# Substitutions in an antibody Fv designed against a DUF4258 domain-containing protein

The binder covered a patch of this DUF4258 domain-containing protein made up of the N-terminal strand, its flanking loops and a neighbouring helical face, where charged and hydrophobic side chains lie close together. Every complex described here was modelled, so the binding outcomes are predictions and not measurements.

Target sequence: MIVESIRLRRKIKEKIETKHSITLIEIEKVLLENNPKFRKAKDCFIGMGLWKRHLTIFFNYNAKVKEAGIITAYPSSKWQIKLYKQMK

Starting Fv: VH: QVQLQESGPGLVKPSETLSLTCTVSGGSISSEYYNWGWIRQPPGKGLEWIGSIYYEDFTKYNPSLKSRVTISVDTSKNQFSLKMNSMTAADTAVYYCARERIQRNEYRVSRRSLGFQYWGQGTLVTVSS VL: QSALTQPPSVSGAPGQRVAISCTGSSANSGGSSSVHWYQQLPRTAPKLLIYGNDQRPSGVPDRFSGSQSGTSASLVITGLQPEDEADYFCQSYDYSLKARVFGTGTKVTVL

This is the structural model for those sequences.
Amino acid sequence: MIVESIRLRRKIKEKIETKHSITLIEIEKVLLENNPKFRKAKDCFIGMGLWKRHLTIFFNYNAKVKEAGIITAYPSSKWQIKLYKQMK
Amino acid sequence: QVQLQESGPGLVKPSETLSLTCTVSGGSISSEYYNWGWIRQPPGKGLEWIGSIYYEDFTKYNPSLKSRVTISVDTSKNQFSLKMNSMTAADTAVYYCARERIQRNEYRVSRRSLGFQYWGQGTLVTVSS
Amino acid sequence: QSALTQPPSVSGAPGQRVAISCTGSSANSGGSSSVHWYQQLPRTAPKLLIYGNDQRPSGVPDRFSGSQSGTSASLVITGLQPEDEADYFCQSYDYSLKARVFGTGTKVTVL
Repeated sequence: MIVESIRLRRKIKEKIETKHSITLIEIEKVLLENNPKFRKAKDCFIGMGLWKRHLTIFFNYNAKVKEAGIITAYPSSKWQIKLYKQMK
Repeated sequence: QVQLQESGPGLVKPSETLSLTCTVSGGSISSEYYNWGWIRQPPGKGLEWIGSIYYEDFTKYNPSLKSRVTISVDTSKNQFSLKMNSMTAADTAVYYCARERIQRNEYRVSRRSLGFQYWGQGTLVTVSS
Repeated sequence: QSALTQPPSVSGAPGQRVAISCTGSSANSGGSSSVHWYQQLPRTAPKLLIYGNDQRPSGVPDRFSGSQSGTSASLVITGLQPEDEADYFCQSYDYSLKARVFGTGTKVTVL
């Protein structure tokens, strides 16, 4: 999967920044630059990766324009980091 | 109006380190909308991207040069710099600094560049004994 | 290494149309969806002429146009003028190299 752009709606941006101090820049670096690993969930996609800290990011993917519409993001748990490292 | 100006030595001896500075005037170097790049052009030849520094000091380098290049920023002087180790005659070129605009706003970011819109005048660096 | 290939030169008389191709390597993908074009007059810095395949910056005459299809891009100059005599470079992003790459350059000569 290639992600070329990220969309972060106002309400979601405010929630993520308030709850986790995660900025659009952090999400950008994880999903666009730092070799994220992707997994399909039932109704969305999960991107996981490390830039300054390890993030787990849920998003809708528009394959036509390769855009990730962010649903939520948070610092990865130890379990998620361990799972990420076992993923190929 | 934004202007970029390269400064540094015009002559470098083989095996030594090149050090160039780009001074930015008419605008702040600290902006999430712009990347700051170094591009070189050997005499009579094409353009080669050396590397860029992004907002919050994130750097990217041309893989062919990465082992010997460092780009840094000094926000207090509104400048960014290039260091290139182990210079050879093949590194003789005009060196440009340039500002790249990124397709970005508060709610959307993209890999899409809008190009290098502002360039310095260039400085010739000759590698010779 | 992953250069965008351009013809070394093209020429035309004043008023004519010239086109410059820019093609990526099949082994290293020549770029994503965005190609930029730069004009370089003798002994001057490059100037952005076209960005995002087909967009003109303010101040660039409408006789310059760009297009992109597949792995190939094209710059077209209509109504060729003597001042259009310059070197022209395409530029894109190579996803496999994670690098900005410039084309090999094309010299436009006005006859």

Binder residues carry HC or LC for the heavy or light chain, and residues without a prefix belong to the target. Numbering runs sequentially along each chain. Each candidate was built on, and compared with, the best design up to that point, called the parent sequence.

## HC Y54N + HC Y107D + HC R111D + LC S32V

There was reason to expect that this candidate made binding much weaker, and it was dropped. No reliable complex emerged.

In the parent sequence, CDR-H3 residue HC Y107 lay against R10 and K13 and made a backbone hydrogen bond with L8. HC R111 hydrogen-bonded to the backbone of V3, E4 and L32. Aspartate offers neither the ring nor the long donor side chain, and at HC 111 it could repel E4. HC Y54 (CDR-H2) and LC S32 (CDR-L1) had only grazed the target, so the CDR-H3 changes were the likelier cause.

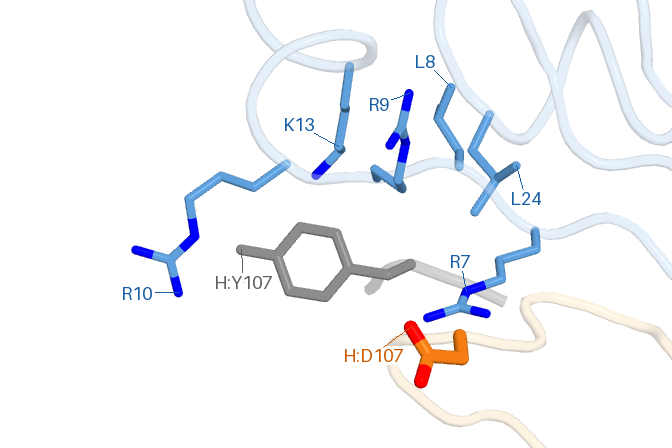
HC Y107D overlaid on the earlier pose near L8, R10 and K13, with the old side chain gray, the new one orange and target residues blue. The close-ups each come from a single predicted structure, whose polar contacts are dashed; the text follows the consensus of the predictions, so the two can differ.

## HC R104V + HC S110T

In terms of predicted binding, this CDR-H3 pair made the binder far inferior to the parent sequence, which was kept. The model could not place it with confidence.

HC R104 had formed a salt bridge with E28, which valine cannot do. HC S110 had sat at the edge of contact with E4, S5 and L32, where a branched threonine might crowd the loop. Either change could have been responsible.

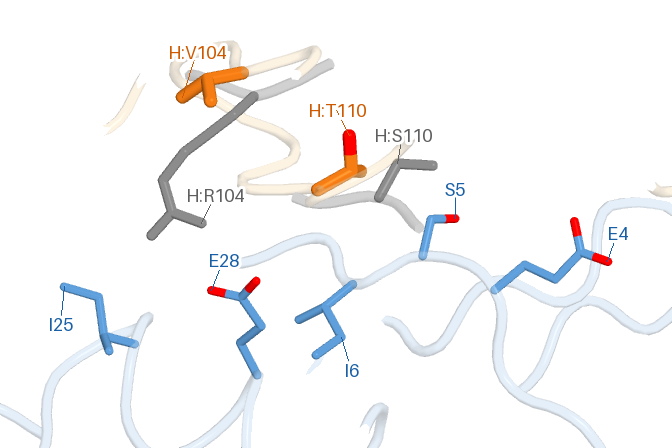
HC R104V + HC S110T overlaid on the earlier pose, with E4, S5, I6, I25 and E28.

## HC V109H + LC Y95R

This candidate gave a large predicted affinity loss and was discarded, with no dependable binding position found.

HC V109 had nestled against I6, L24 and E28 while its backbone paired with I6. A larger, polar histidine plausibly suited that partly hydrophobic spot poorly. The CDR-L3 substitution also removed the tyrosine that rested on E4 and hydrogen-bonded to it, although arginine could in principle pair with that glutamate.

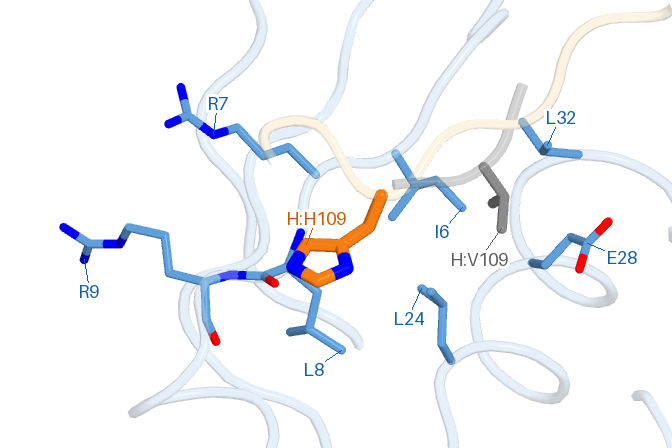
HC V109H overlaid on the earlier pose among I6, L24, E28 and L32.

## HC Y55I + HC E106Y + HC Y107Q + HC S110R

These substitutions were expected to weaken binding greatly, and the parent sequence stayed. The modelled arrangement was too uncertain to interpret.

HC E106Y removed the charge that paired with K13, and HC Y107Q removed the ring beside R10 and K13, so neighbouring holds on the same region were altered together. HC S110R added bulk near the target strand, while HC Y55I changed a CDR-H2 contact with I25. The blame could not be divided.

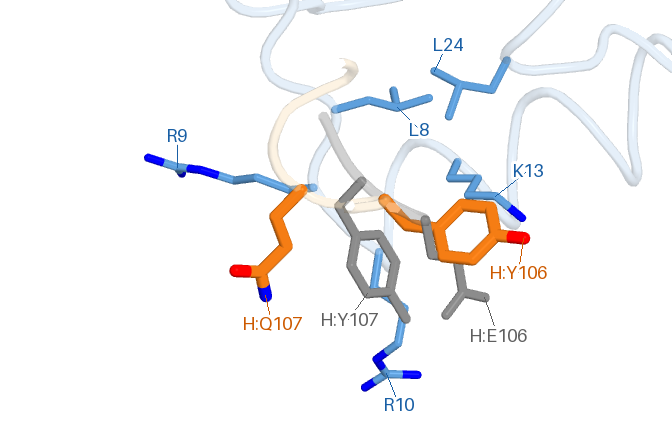
HC E106Y + HC Y107Q beside L8, R9, R10 and K13.

## HC R108H + LC K98R

For binding the target, this pair presumably left the binder on par with the parent sequence, and it was not adopted.

In CDR-H3, HC R108 had made a salt bridge with E67 but also lay against the like-charged R7. Histidine kept the R7 contact and hydrogen-bonded to E67, perhaps giving up about as much attraction as repulsion. In CDR-L3, LC K98 had brushed N35, and arginine reached L32, N35 and P36 just as lightly.

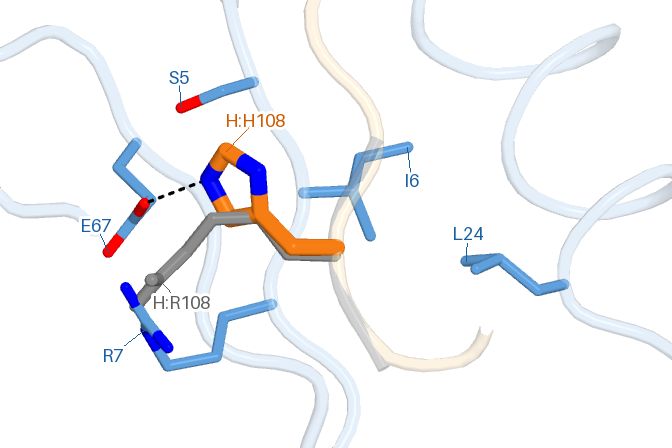
HC R108H with R7, E67 and nearby S5 and I6.

## HC Y107T + HC R111P

The predicted result for this candidate was a steep affinity loss. It yielded no trustworthy complex and was set aside.

Threonine is too short to cover R10 and K13 as HC Y107 had. Proline lacks both the arginine side chain and a backbone NH, so it probably disrupted the hydrogen bonding of HC R111 to V3, E4 and L32. Both positions had also changed in the first candidate, so their effects remained entangled.

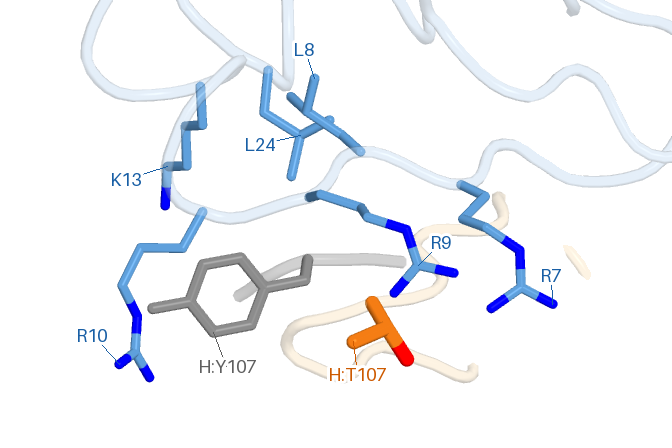
HC Y107T near L8, R10 and K13.

## HC E56Y + HC R108Q

There was reason to expect that this pair made binding neither stronger nor weaker, so the parent sequence stood.

In CDR-H2, HC E56Y exchanged a salt bridge with K52 for contact with I25. Glutamine at HC 108 hydrogen-bonded to E67 and no longer pressed a positive charge against R7. Elsewhere, HC R112 gained a salt bridge with E4. Neither original salt bridge appeared indispensable, though gains may have masked losses.

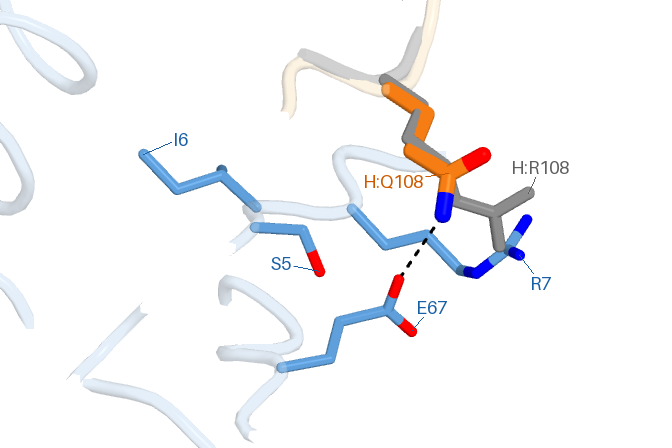
HC R108Q near S5, R7 and E67.

## HC Q103R + LC S33Y

In terms of predicted binding, this pair made the binder superior, and it became the parent sequence.

HC 103 in CDR-H3 had no stable target contact before or after. In CDR-L1, LC S33 had skimmed E4, and the tyrosine made no lasting contact. The additions came elsewhere: HC E32 in CDR-H1 met I25, and HC R112 paired with E4. An indirect shift of the loops was plausible, but neither substitution could be credited alone.

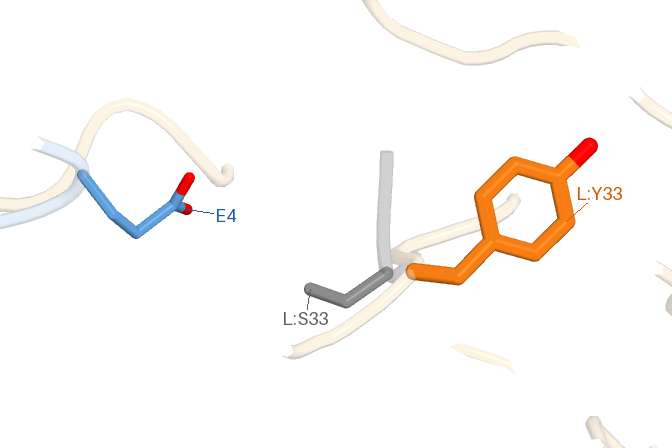
LC S33Y shown with target E4.

## HC R108N + HC V109S

This candidate brought a large predicted drop in affinity and was rejected. Its position on the target was unresolved.

Asparagine replaced the arginine that had reached R7 and E67, while serine stripped hydrophobic surface from the spot facing I6 and L24. Because histidine and glutamine had been tolerated at HC 108, HC V109S was the stronger suspect, although asparagine might simply have been too short.

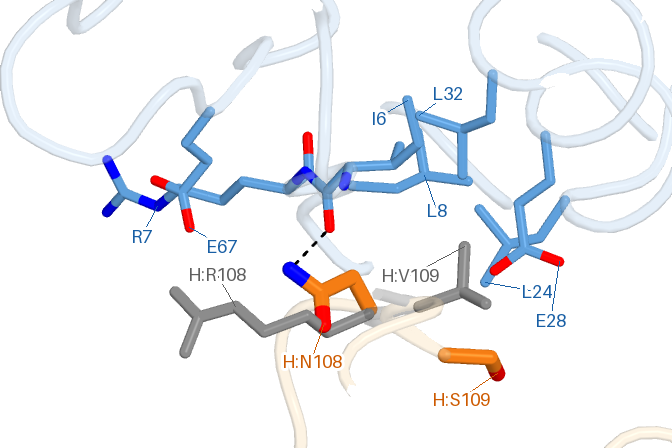
HC R108N + HC V109S with I6, R7, L24, E28 and E67.

## HC N105T + HC R108H

These CDR-H3 substitutions were expected to strengthen binding, and both entered the parent sequence.

Histidine again kept contact with R7 without the close like charges, and a hydrogen bond replaced the E67 salt bridge. Threonine at HC 105 only grazed L24, as asparagine had, while HC Y107 newly leaned on L8. HC R108H had earlier given parity with another partner and background, so the gain may have depended on the threonine or on the combination.

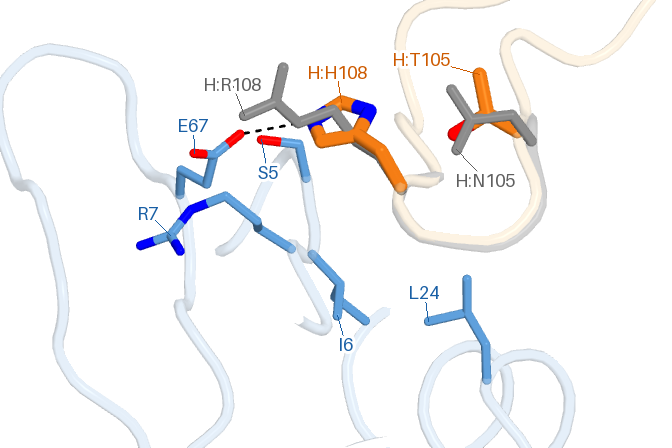
HC N105T + HC R108H near R7, L24 and E67.

## HC Y54I + HC R112M + LC S32D + LC Y95E

For target binding, this set presumably left the binder far inferior to the parent sequence. It produced no credible complex and went no further.

By then HC R112 formed a salt bridge with E4, and LC S32 and LC Y95 both hydrogen-bonded to it. The substitutions removed that positive charge and put carboxylates beside the glutamate, making repulsion a reasonable explanation. HC Y54I also altered a contact with E33, and LC Y95E removed the ring touching I2.

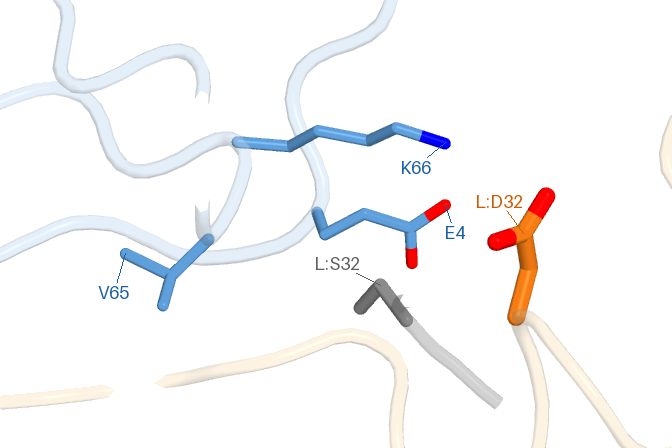
LC S32D near E4, V65 and K66.

## HC T105I + HC S110R

Predicted affinity fell sharply for this candidate, which was not kept. No convincing bound arrangement was found.

HC T105 had only slight contact with L24, and HC S110 with E4 and S5, so lost contacts did not explain the result. Larger side chains may have crowded or reshaped CDR-H3. Every candidate that enlarged HC S110 had fared badly, though always alongside other changes.

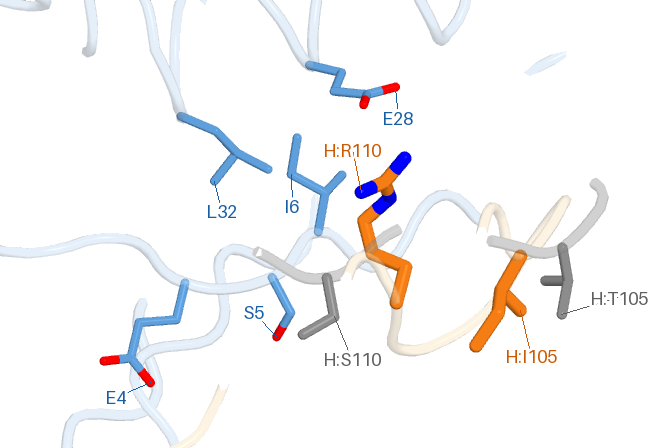
HC T105I + HC S110R with E4, S5, I6, E28 and L32.

## HC Y54T + HC Y107F + LC N28Q + LC G30R

There was reason to expect about the same binding from this set, and the parent sequence was retained.

Phenylalanine preserved the contacts of HC Y107 with L8, R10 and K13, including the backbone hydrogen bond, suggesting that the ring mattered more than the hydroxyl. In CDR-L1, LC G30R went from skimming K66 to resting on I2, while LC 28 stayed out of contact.

HC Y54T gave up E33 for a faint touch on K29. Nearby, HC Y55 lost I25, HC E56 lost K52, and HC K60 switched from the backbone of E33 to a salt bridge with it. These changes may have cancelled out.

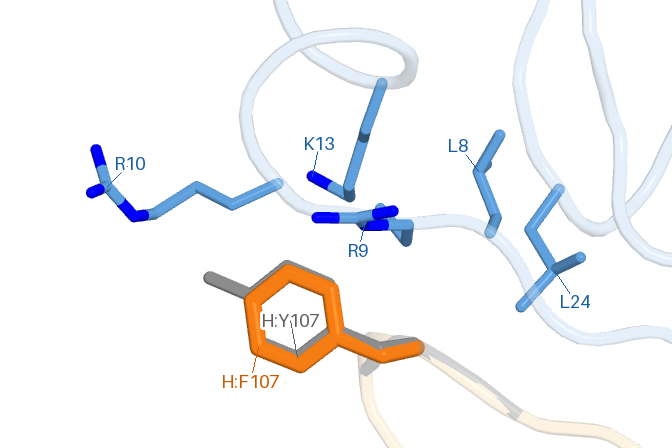
HC Y107F beside L8, R10 and K13.

## HC S113T + LC Y33S + LC S34D + LC R100A

In terms of predicted binding, this set made the binder superior, and it was carried forward as the parent sequence. LC 33 thereby returned to serine.

None of these positions, in CDR-H3, CDR-L1 and CDR-L3, had a stable target contact before or after. Elsewhere, HC K60 traded its backbone hydrogen bond to E33 for a salt bridge, and LC K98 bonded to the E33 backbone. LC Y95 lost its I2 contact and its hydrogen bond to E4. The benefit was probably indirect, perhaps through loop positioning or reduced positive charge.

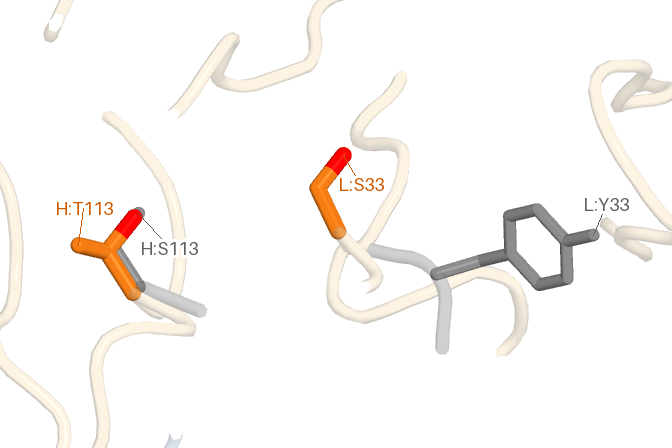
LC Y33S + HC S113T, with the old binder overlaid on the new pose and no target residue close enough to draw.

## HC H108Y + LC G30R

This candidate came out at predicted affinity parity, leaving the parent sequence unchanged.

Tyrosine at HC 108 lay against S5 and R7 but lacked the histidine's hydrogen bond to E67, possibly an even trade. LC G30 had brushed I2, whereas arginine found no lasting partner this time. LC Y95 regained its interactions with I2 and E4 without any clear net benefit.

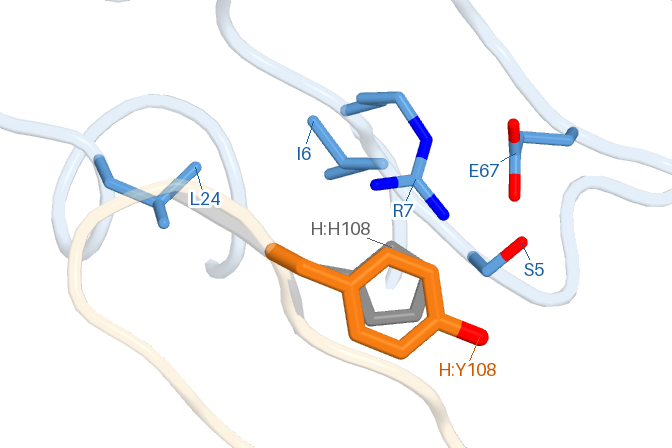
HC H108Y near S5, R7 and E67.

## The resulting design

The best design carried HC Q103R + HC N105T + HC R108H + HC S113T + LC S34D + LC R100A. It was predicted to bind far better than the starting Fv, with a confidently modelled interface.

Final Fv: VH: QVQLQESGPGLVKPSETLSLTCTVSGGSISSEYYNWGWIRQPPGKGLEWIGSIYYEDFTKYNPSLKSRVTISVDTSKNQFSLKMNSMTAADTAVYYCARERIRRTEYHVSRRTLGFQYWGQGTLVTVSS VL: QSALTQPPSVSGAPGQRVAISCTGSSANSGGSSDVHWYQQLPRTAPKLLIYGNDQRPSGVPDRFSGSQSGTSASLVITGLQPEDEADYFCQSYDYSLKAAVFGTGTKVTVL

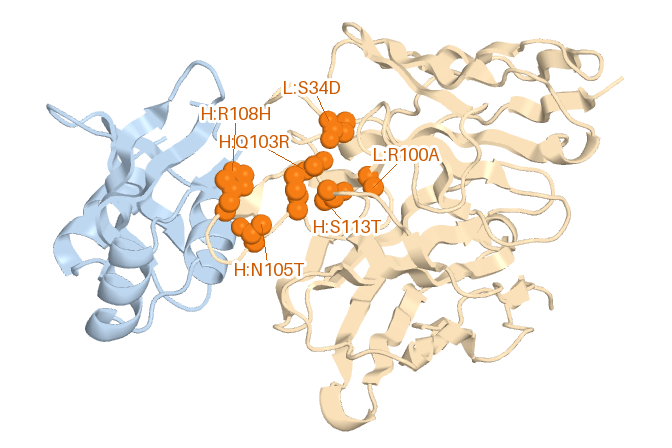
The whole final complex, with the target pale blue, the binder pale orange and side chains that differ from the start as orange spheres.

## What this target wants from a binder

The predictions favored a CDR-H3 whose backbone paired with E4, I6 and L8. Its preferred side chains were an aromatic at HC 107 against R10 and K13, a compact hydrophobe at HC 109 against I6 and L24, a small serine at HC 110, and arginine at HC 111 reaching the backbone of V3 and L32. HC 108 was more permissive, with histidine suiting both R7 and E67.

Around that core, the favored models matched charges: HC R104 with E28, HC E106 with K13, HC K60 with E33 and, less critically, HC E56 with K52. HC Y54 and HC F58 laid aromatic rings over the helical face around K29.

The predictions disfavored acidic residues near E4, loss of the HC 107 ring, polar replacements at HC 109, replacement of HC R111 and extra bulk at HC 110. All these preferences were inferred from combined substitutions. The computed gains came with the core left intact, largely through changes at positions with little or no target contact.